Q: Which surface of the target does the binder cover? The target is a RusA family crossover junction endodeoxyribonuclease from Eubacteriales, and the starting design is a 66-residue minibinder.

Target: MRIVLNGVPPSLNRFAGRLNGWEYRGEKERWTSAVQWLAKRELARLGRPAAPDFAHVAITYFFPDRRRRDPDNYGGKFLLDGLTKAGAIRDDSFAHIALTVRGDTDRKRPRTEIVVTEGDKK

Starting design: QMSLKKLLKYLKKMIKYNKKMLKKAKKAEKKRKKEEGLPEDYIDDDVAEYYNRLESAQSMYEALSQ

Folding the sequences together gives this model.
């Protein structure tokens, strides 16, 4: 299954030292819930398949510019939580997913692409 | 975990908030560019952040309200 959201979630380091609970909870809630509902809609379109025992999750961020961004601040925790709540994956542990995170640039259409495929734990 | 109806209401609030914050960030960026002589292609981090938050929230609202 494939989900596309315009924009990118905030870097984790924007919340470090900026423990404004309102902004953090706001970003967490909207990104997690939006992914959950978009994934639920896509699963319904696909005939409501059960979550696979193991999945490959590929996240690609298309940033609006080429400024430095470190992958460990873009691990996709909010996105993975949304997928779990939708039933697209069993959970986000190493037992149930392999995760790939990539960064790219698209100045015209910054976005987040999520691809979930059934996999084999190899 | 929010219902879809609650999420759409929350996204409206986020859009309103981020429009306000983007406006404030743009004023601060203009003032700083003038005072520090920053280049034309300088983009302030807060302006970029609130623009991204606003655009993504609007897109989420449109996608989920179909």

A: It covers one face of a target helix, from Trp22 to Arg41, along with the strand carrying Leu5 and Asn6 and some nearby loops. Both binder helices take part. All structures and outcomes here are a structural model's predictions, plausible but not verified by measurement. Each design is made from, and compared with, the best one so far, called the reference.

Q: What is the verdict on Q1Y/L4R?

A: Strongly detrimental, by prediction. In the starting binder, Gln1 rests against target Gln36 and Leu4 against target Trp37, but the variant cannot be placed reliably. Putting a charge where leucine meets an aromatic ring may be costly, though the two mutations are not tested separately.

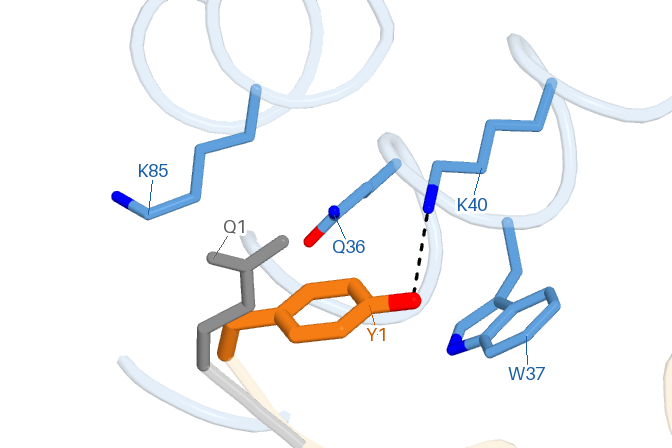
Q1Y is shown with the old side chain gray, the new one orange, and target Gln36, Trp37, Lys40 and Lys85 blue. Throughout, dashed lines are the polar contacts of just the one model drawn; only those that persist from model to model count as bonds in the text.

Q: Is the interaction likely to be reinforced by Y17Q?

A: Yes, it is predicted to be reinforced, and this design becomes the reference. Tyr17, in the binder's first helix, lies against target Trp22 and hydrogen-bonds to target Glu23, whereas Gln17 has no lasting partner. Elsewhere, binder Met2 gains a backbone hydrogen bond to target Ser33, and binder Leu7 reaches target Ala34. These mixed changes do not clearly explain the gain.

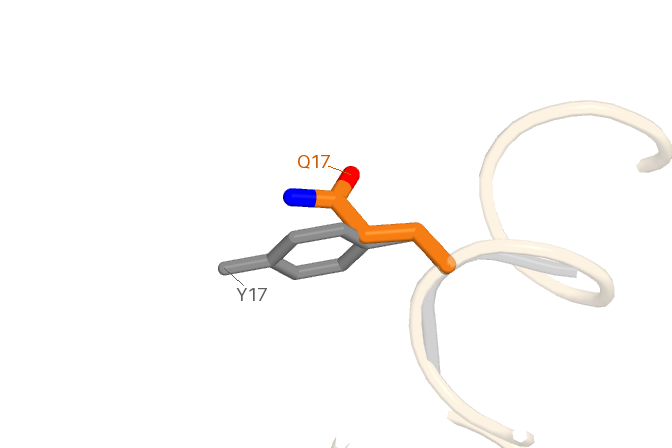
Y17Q is shown with the old binder laid onto the new pose and no target residue near enough to draw.

Q: Can M14D/E49N be regarded as beneficial?

A: No, it is computed to be highly detrimental, leaving no trustworthy pose. In the reference, binder Met14 leans on target Arg30, while binder Glu49 only grazes target Leu19. Aspartate might seem a natural partner for arginine, but it may be too short and polar to replace methionine's packing. E49N could also contribute.

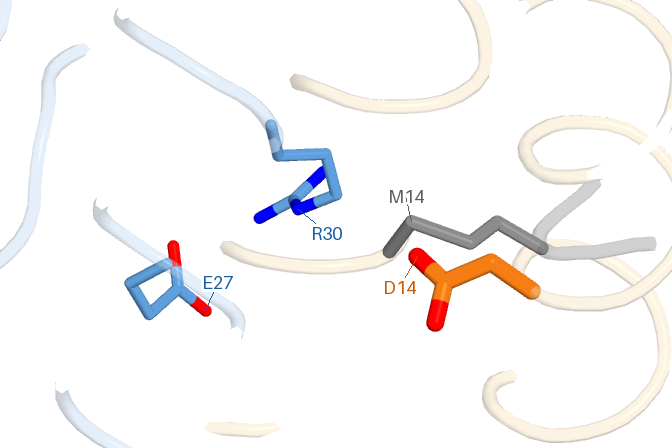
M14D is shown with target Glu27 and Arg30.

Q: How would you summarise the binding consequence of S3N/E55S/L64D?

A: Greatly reduced predicted binding, with no settled placement. Binder Ser3 and Glu55 hardly reach the target, but Leu64 sits against target Ala34, Trp37 and Leu38. A carboxylate on that hydrophobic patch is the likeliest cause, although it is not isolated.

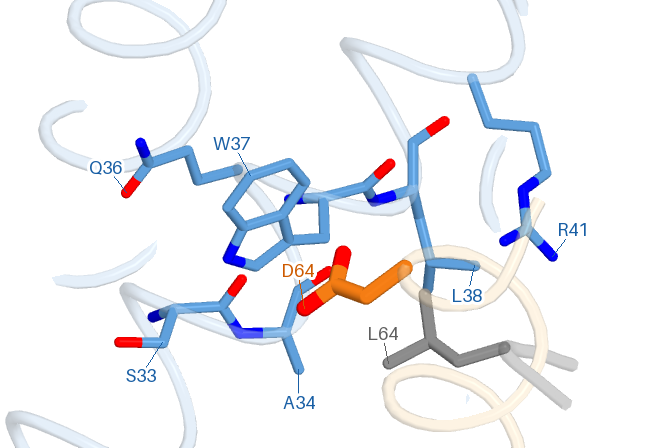
L64D is laid onto the earlier pose, near target Ala34, Trp37, Leu38 and Arg41.

Q: Is M2H/E55Q/Q66H worse at binding than the reference?

A: Yes, it is predicted to be far worse, and its position is uncertain. Binder Met2 had lain against target Glu29, with backbone hydrogen bonds to target Ser33 and Trp37. Binder Glu55 and Gln66 are peripheral, so suspicion falls mainly on exchanging flexible methionine for a polar ring.

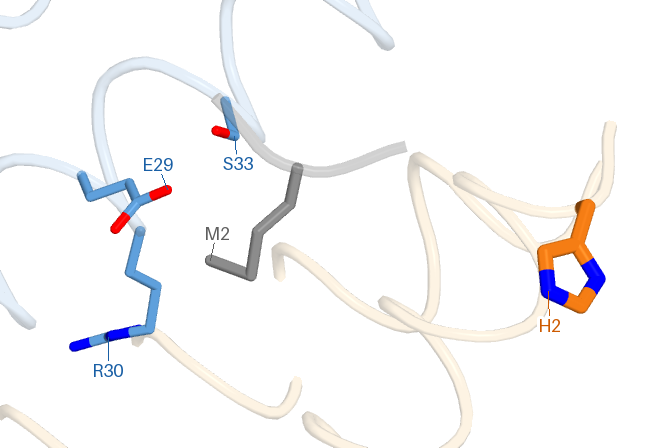
M2H is laid onto the earlier pose, near target Glu29, Arg30 and Ser33.

Q: What is the verdict on D45E/M60S/L64M?

A: Severely detrimental in the model, and the binder shifts. Binder Met60 had nestled among target Leu5, Arg30, Trp31 and Ala34, where Ser60 offers only a hydrogen bond to Arg30. Binder Glu45 loses aspartate's salt bridge to target Arg67, and Met64 loses leucine's packing. Uncovering the hydrophobic surface probably matters, but the mutations cannot be separated.

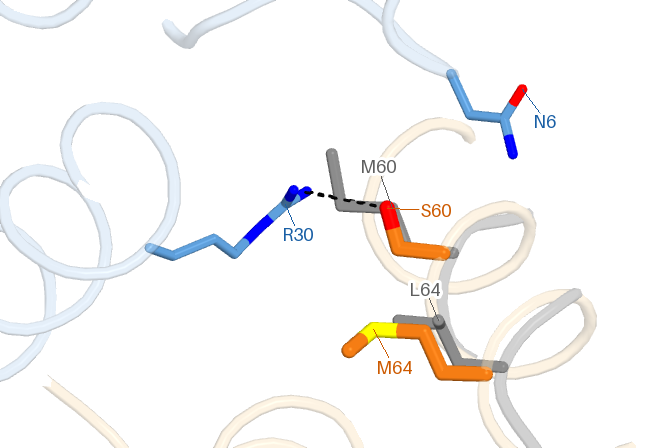
M60S and L64M are shown with target Asn6 and Arg30, the old binder laid onto the new pose.

Q: Is Q1M/M14F/R53W likely to reinforce the interaction?

A: No, it is expected to undermine it badly. In the reference, binder Gln1 has a backbone hydrogen bond to target Glu29, and binder Met14 meets target Arg30. Binder Arg53 lies loosely by target Glu23 and Glu27. Adding bulky rings and removing a positive charge may not suit this polar stretch, but no dependable pose shows why.

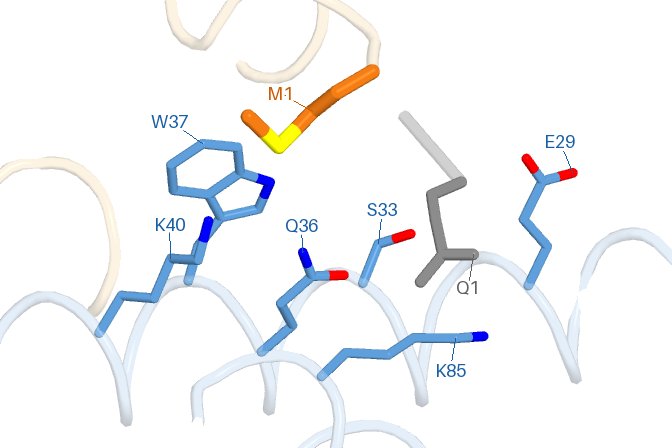
Q1M is laid onto the earlier pose, near target Glu29, Ser33, Gln36 and Trp37.

Q: Can S3Y be regarded as beneficial for engaging the target?

A: No, the prediction is strongly detrimental, with no clear bound arrangement. Binder Ser3 merely brushes target Trp37, so its contacts do not explain this. Serine just before a helix often caps it, a role that tyrosine might fill poorly.

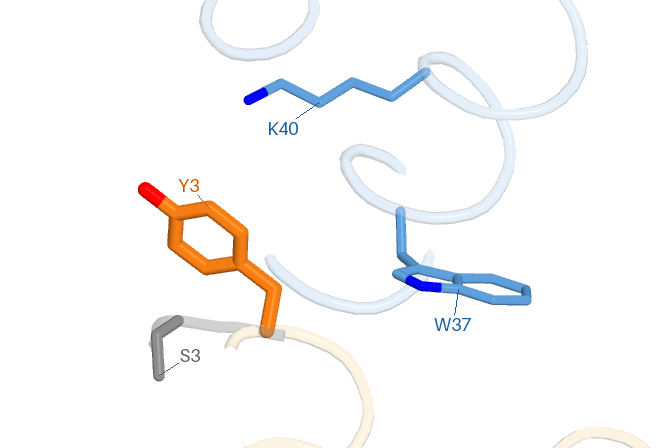
S3Y is shown with target Trp37 and Lys40.

Q: What is the binding consequence of M2T?

A: Modelled binding is sharply reduced. Binder Thr2 keeps neither the packing against target Glu29 nor the backbone hydrogen bonds to target Ser33 and Trp37. The binder moves, and its Asn52 loses a hydrogen bond to target Val8. This lone mutation suggests that methionine's long, unbranched side chain helps seat the binder's N-terminal loop, which would fit the histidine variant too.

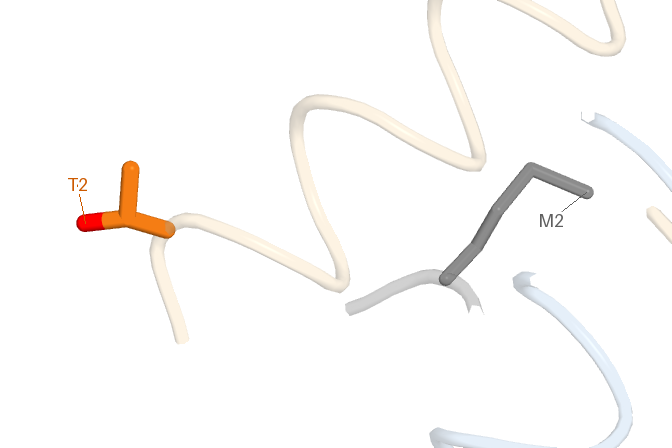
M2T is shown with the old binder laid onto the new pose and no target residue within drawing range.

Q: Is M14Y worse at binding than the reference?

A: No, it is predicted to be about equivalent, and Met14 stays. Binder Tyr14 still lies against target Arg30 and adds hydrogen bonds to it and to target Glu27. Binder Met2 and Leu7, however, lose their respective links to target Ser33 and Ala34, which may cancel the benefit.

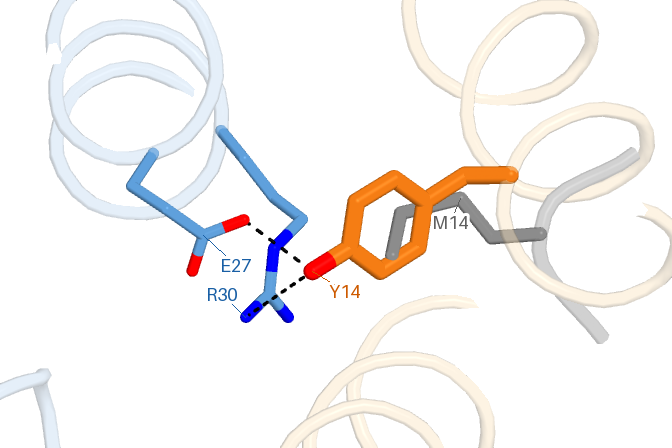
M14Y is shown with target Glu27 and Arg30.

Q: What is the verdict on E49F/I55's counterpart, E49F/E55I?

A: Beneficial, by prediction, and both mutations carry forward. The two glutamates, on the binder's second helix, had only skimmed the target. Now binder Phe49 rests on target Arg18 and Leu19, and binder Ile55 fits against target Asn6, Gly7 and Pro110. Nonpolar side chains seem to extend the interface here, though their shares of the gain are unknown.

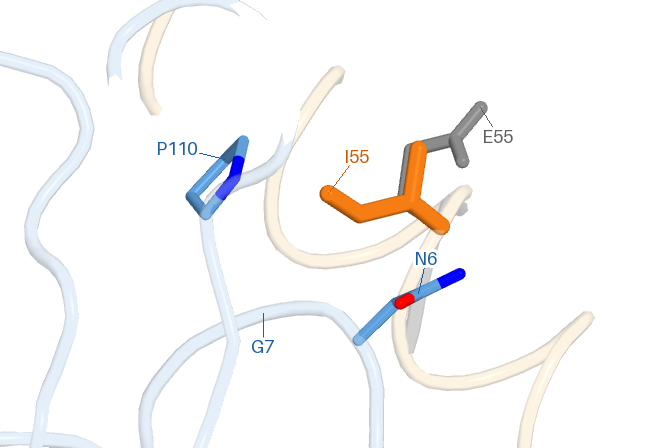
E55I is shown with target Asn6, Gly7 and Pro110.

Q: Is the interaction likely to be reinforced by Q1N/D45Y/I55E?

A: No, it is predicted to be heavily undermined, and no reliable pose emerges. The mutations shorten binder Gln1, which now touches target Lys85, remove the charge paired with target Arg67, and replace the newly packed isoleucine. Earlier references tolerate Glu55, so that reversal alone seems an incomplete explanation.

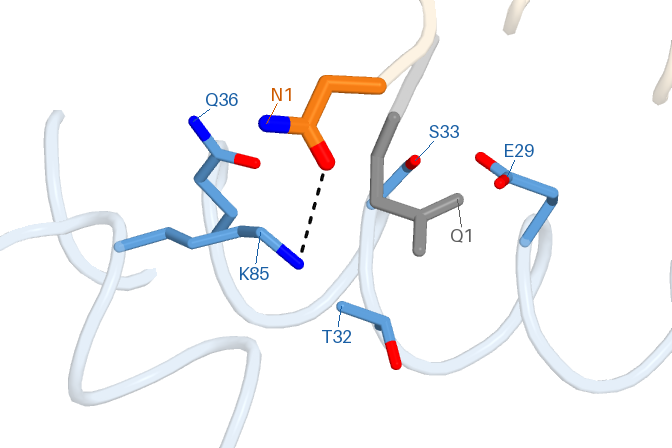
Q1N is shown with target Glu29, Thr32, Ser33, Gln36 and Lys85.

Q: Can I43T be regarded as beneficial?

A: No, it is essentially inconsequential in the model and is not kept. Ile43, in a binder loop, makes glancing contact with target Arg67 and Arg107. Thr43 has a backbone hydrogen bond to that Arg67, but such a bond need not depend on threonine.

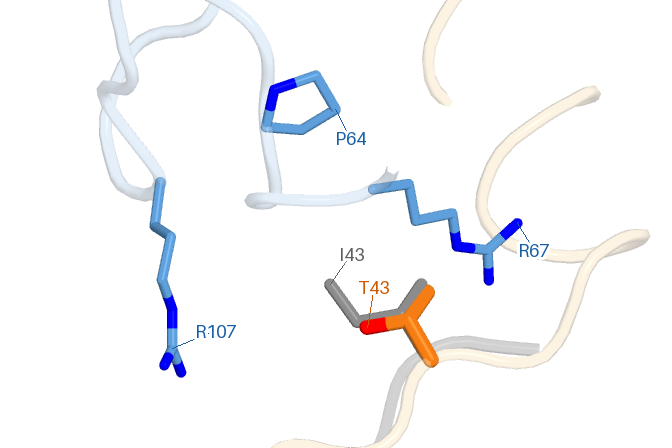
I43T is shown with target Pro64, Arg67 and Arg107.

Q: How would you summarise the effect of Y10E/I55L on binding?

A: Computed binding is much reduced, and the placement is unresolved. Binder Tyr10 had lain against target Arg30, offering a broad ring that glutamate lacks. Leucine at binder position 55 stays hydrophobic but branches differently, and may fit target Asn6, Gly7 and Pro110 less well. Either mutation could be responsible.

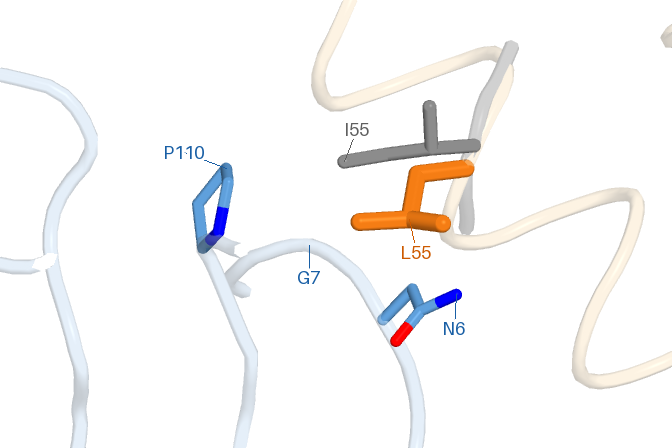
I55L is laid onto the earlier pose, near target Asn6, Gly7 and Pro110.

Q: Is S59R worse at binding than the reference?

A: Yes, far worse in the prediction. Binder Ser59 tucks against target Leu5 and Asn6 and hydrogen-bonds to the latter's backbone. Arg59 keeps only the packing with Asn6, and contacts along the binder's first helix rearrange. A close approach to this strand probably needs a small side chain.

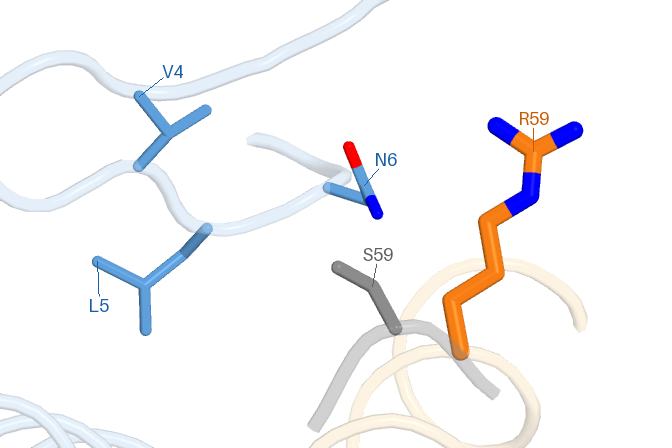
S59R is shown with target Val4, Leu5 and Asn6.

Q: What is the verdict on L11N/M14L/F49M?

A: It is predicted to be beneficial and becomes the reference. Binder Asn11 hydrogen-bonds to target Arg30 where leucine had simply packed, while binder Leu14 preserves methionine's contact with that arginine. Binder Met49 covers target Arg18 and Leu19 as phenylalanine did. Binder Met2 and Leu7 also close in on target Arg30. A polar partner amid nonpolar neighbours may suit arginine's charged tip and aliphatic stem, but no single mutation can take the credit.

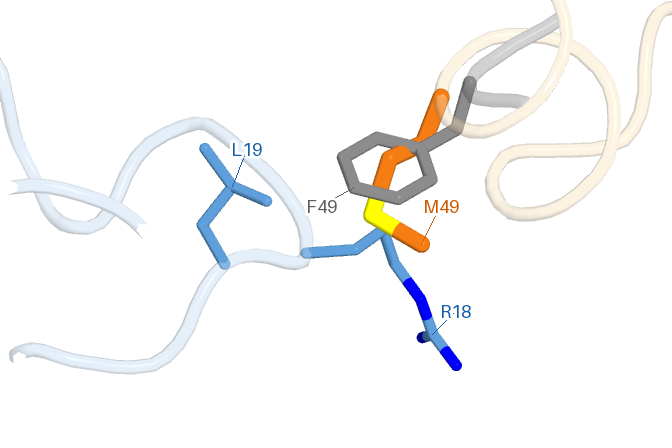
F49M is shown with target Arg18 and Leu19.

Q: Is N52I likely to reinforce the interaction?

A: No, it is expected to undermine it. Binder Asn52 hydrogen-bonds to the backbone of target Val8, and Ile52 trades that for packing against target Gly7, Pro64 and Pro110. Binder Met49 and Arg53 also lose packing with target Leu19 and Glu27, respectively. The added nonpolar contact apparently does not repay these losses.

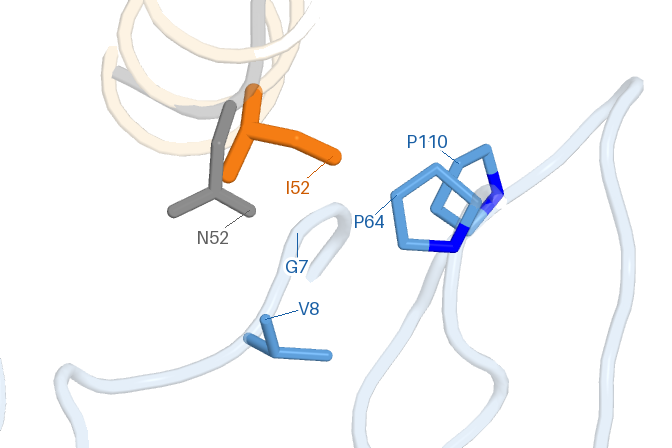
N52I is shown with target Gly7, Val8, Pro64 and Pro110.

Q: Can D44E/A57L/L64M be regarded as beneficial?

A: No, it is modelled as very detrimental, without a credible pose. Binder Asp44 and Ala57 scarcely meet target Arg67 and Arg30, respectively, while binder Leu64 presses against target Trp37 and Leu38. Leu57 may crowd the interface, or Met64 may fit poorly. Both designs containing L64M fare badly, but each carries other mutations.

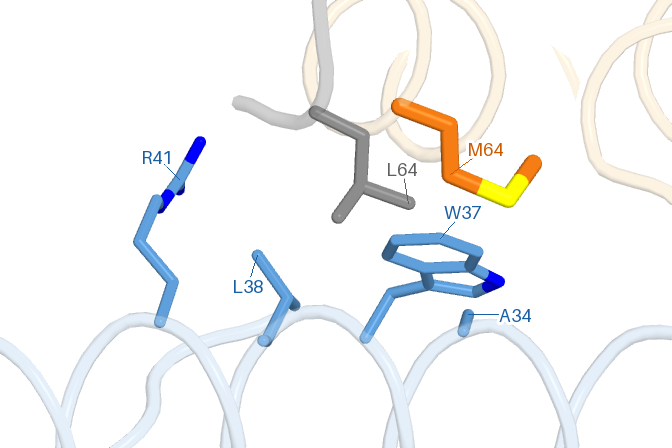
L64M is shown with target Ala34, Trp37, Leu38 and Arg41.

Q: Which design is best overall?

A: The one carrying L11N/M14L/Y17Q/E49M/E55I relative to the start. It is predicted to be far better than the starting design, and its interface is modelled with confidence.

Its sequence is: QMSLKKLLKYNKKLIKQNKKMLKKAKKAEKKRKKEEGLPEDYIDDDVAMYYNRLISAQSMYEALSQ

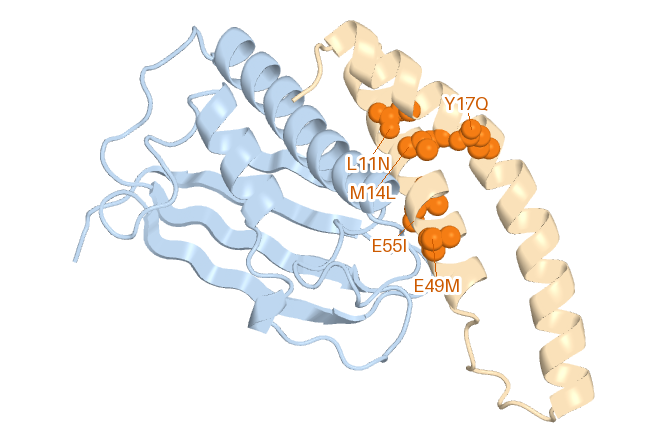
The whole final complex is shown with the target pale blue, the binder pale orange, and side chains that differ from the start as orange spheres.

Q: What does this target want from a binder?

A: Along the target helix, the predictions favor hydrophobic side chains: binder Met2, Leu4, Leu7, Met60 and Leu64. Target Arg30 is a hub, enclosed by packing that includes binder Tyr10 and Leu14, and hydrogen-bonded by binder Asn11 and Ser56. At binder position 17, glutamine is preferred to tyrosine despite having no steady contact.

At the target strand and adjoining loop, they favor compact polar residues that bond to the backbone, binder Ser59 and Asn52, with nonpolar Ile55 alongside. Binder Met49 supplies nonpolar cover for target Arg18 and Leu19. Complementary charges complete the interface: binder Asp45 with target Arg67, binder Asp46 with target Arg18, and binder Arg53 with target Glu23 and Glu27.

The clearest things to avoid in the binder come from single mutations: threonine for Met2, tyrosine for Ser3, isoleucine for Asn52 and arginine for Ser59. Less certainly, because those mutations come in groups, the predictions also disfavor replacing Asp45 or putting charged or small polar residues at packing positions 4, 10, 14, 60 and 64.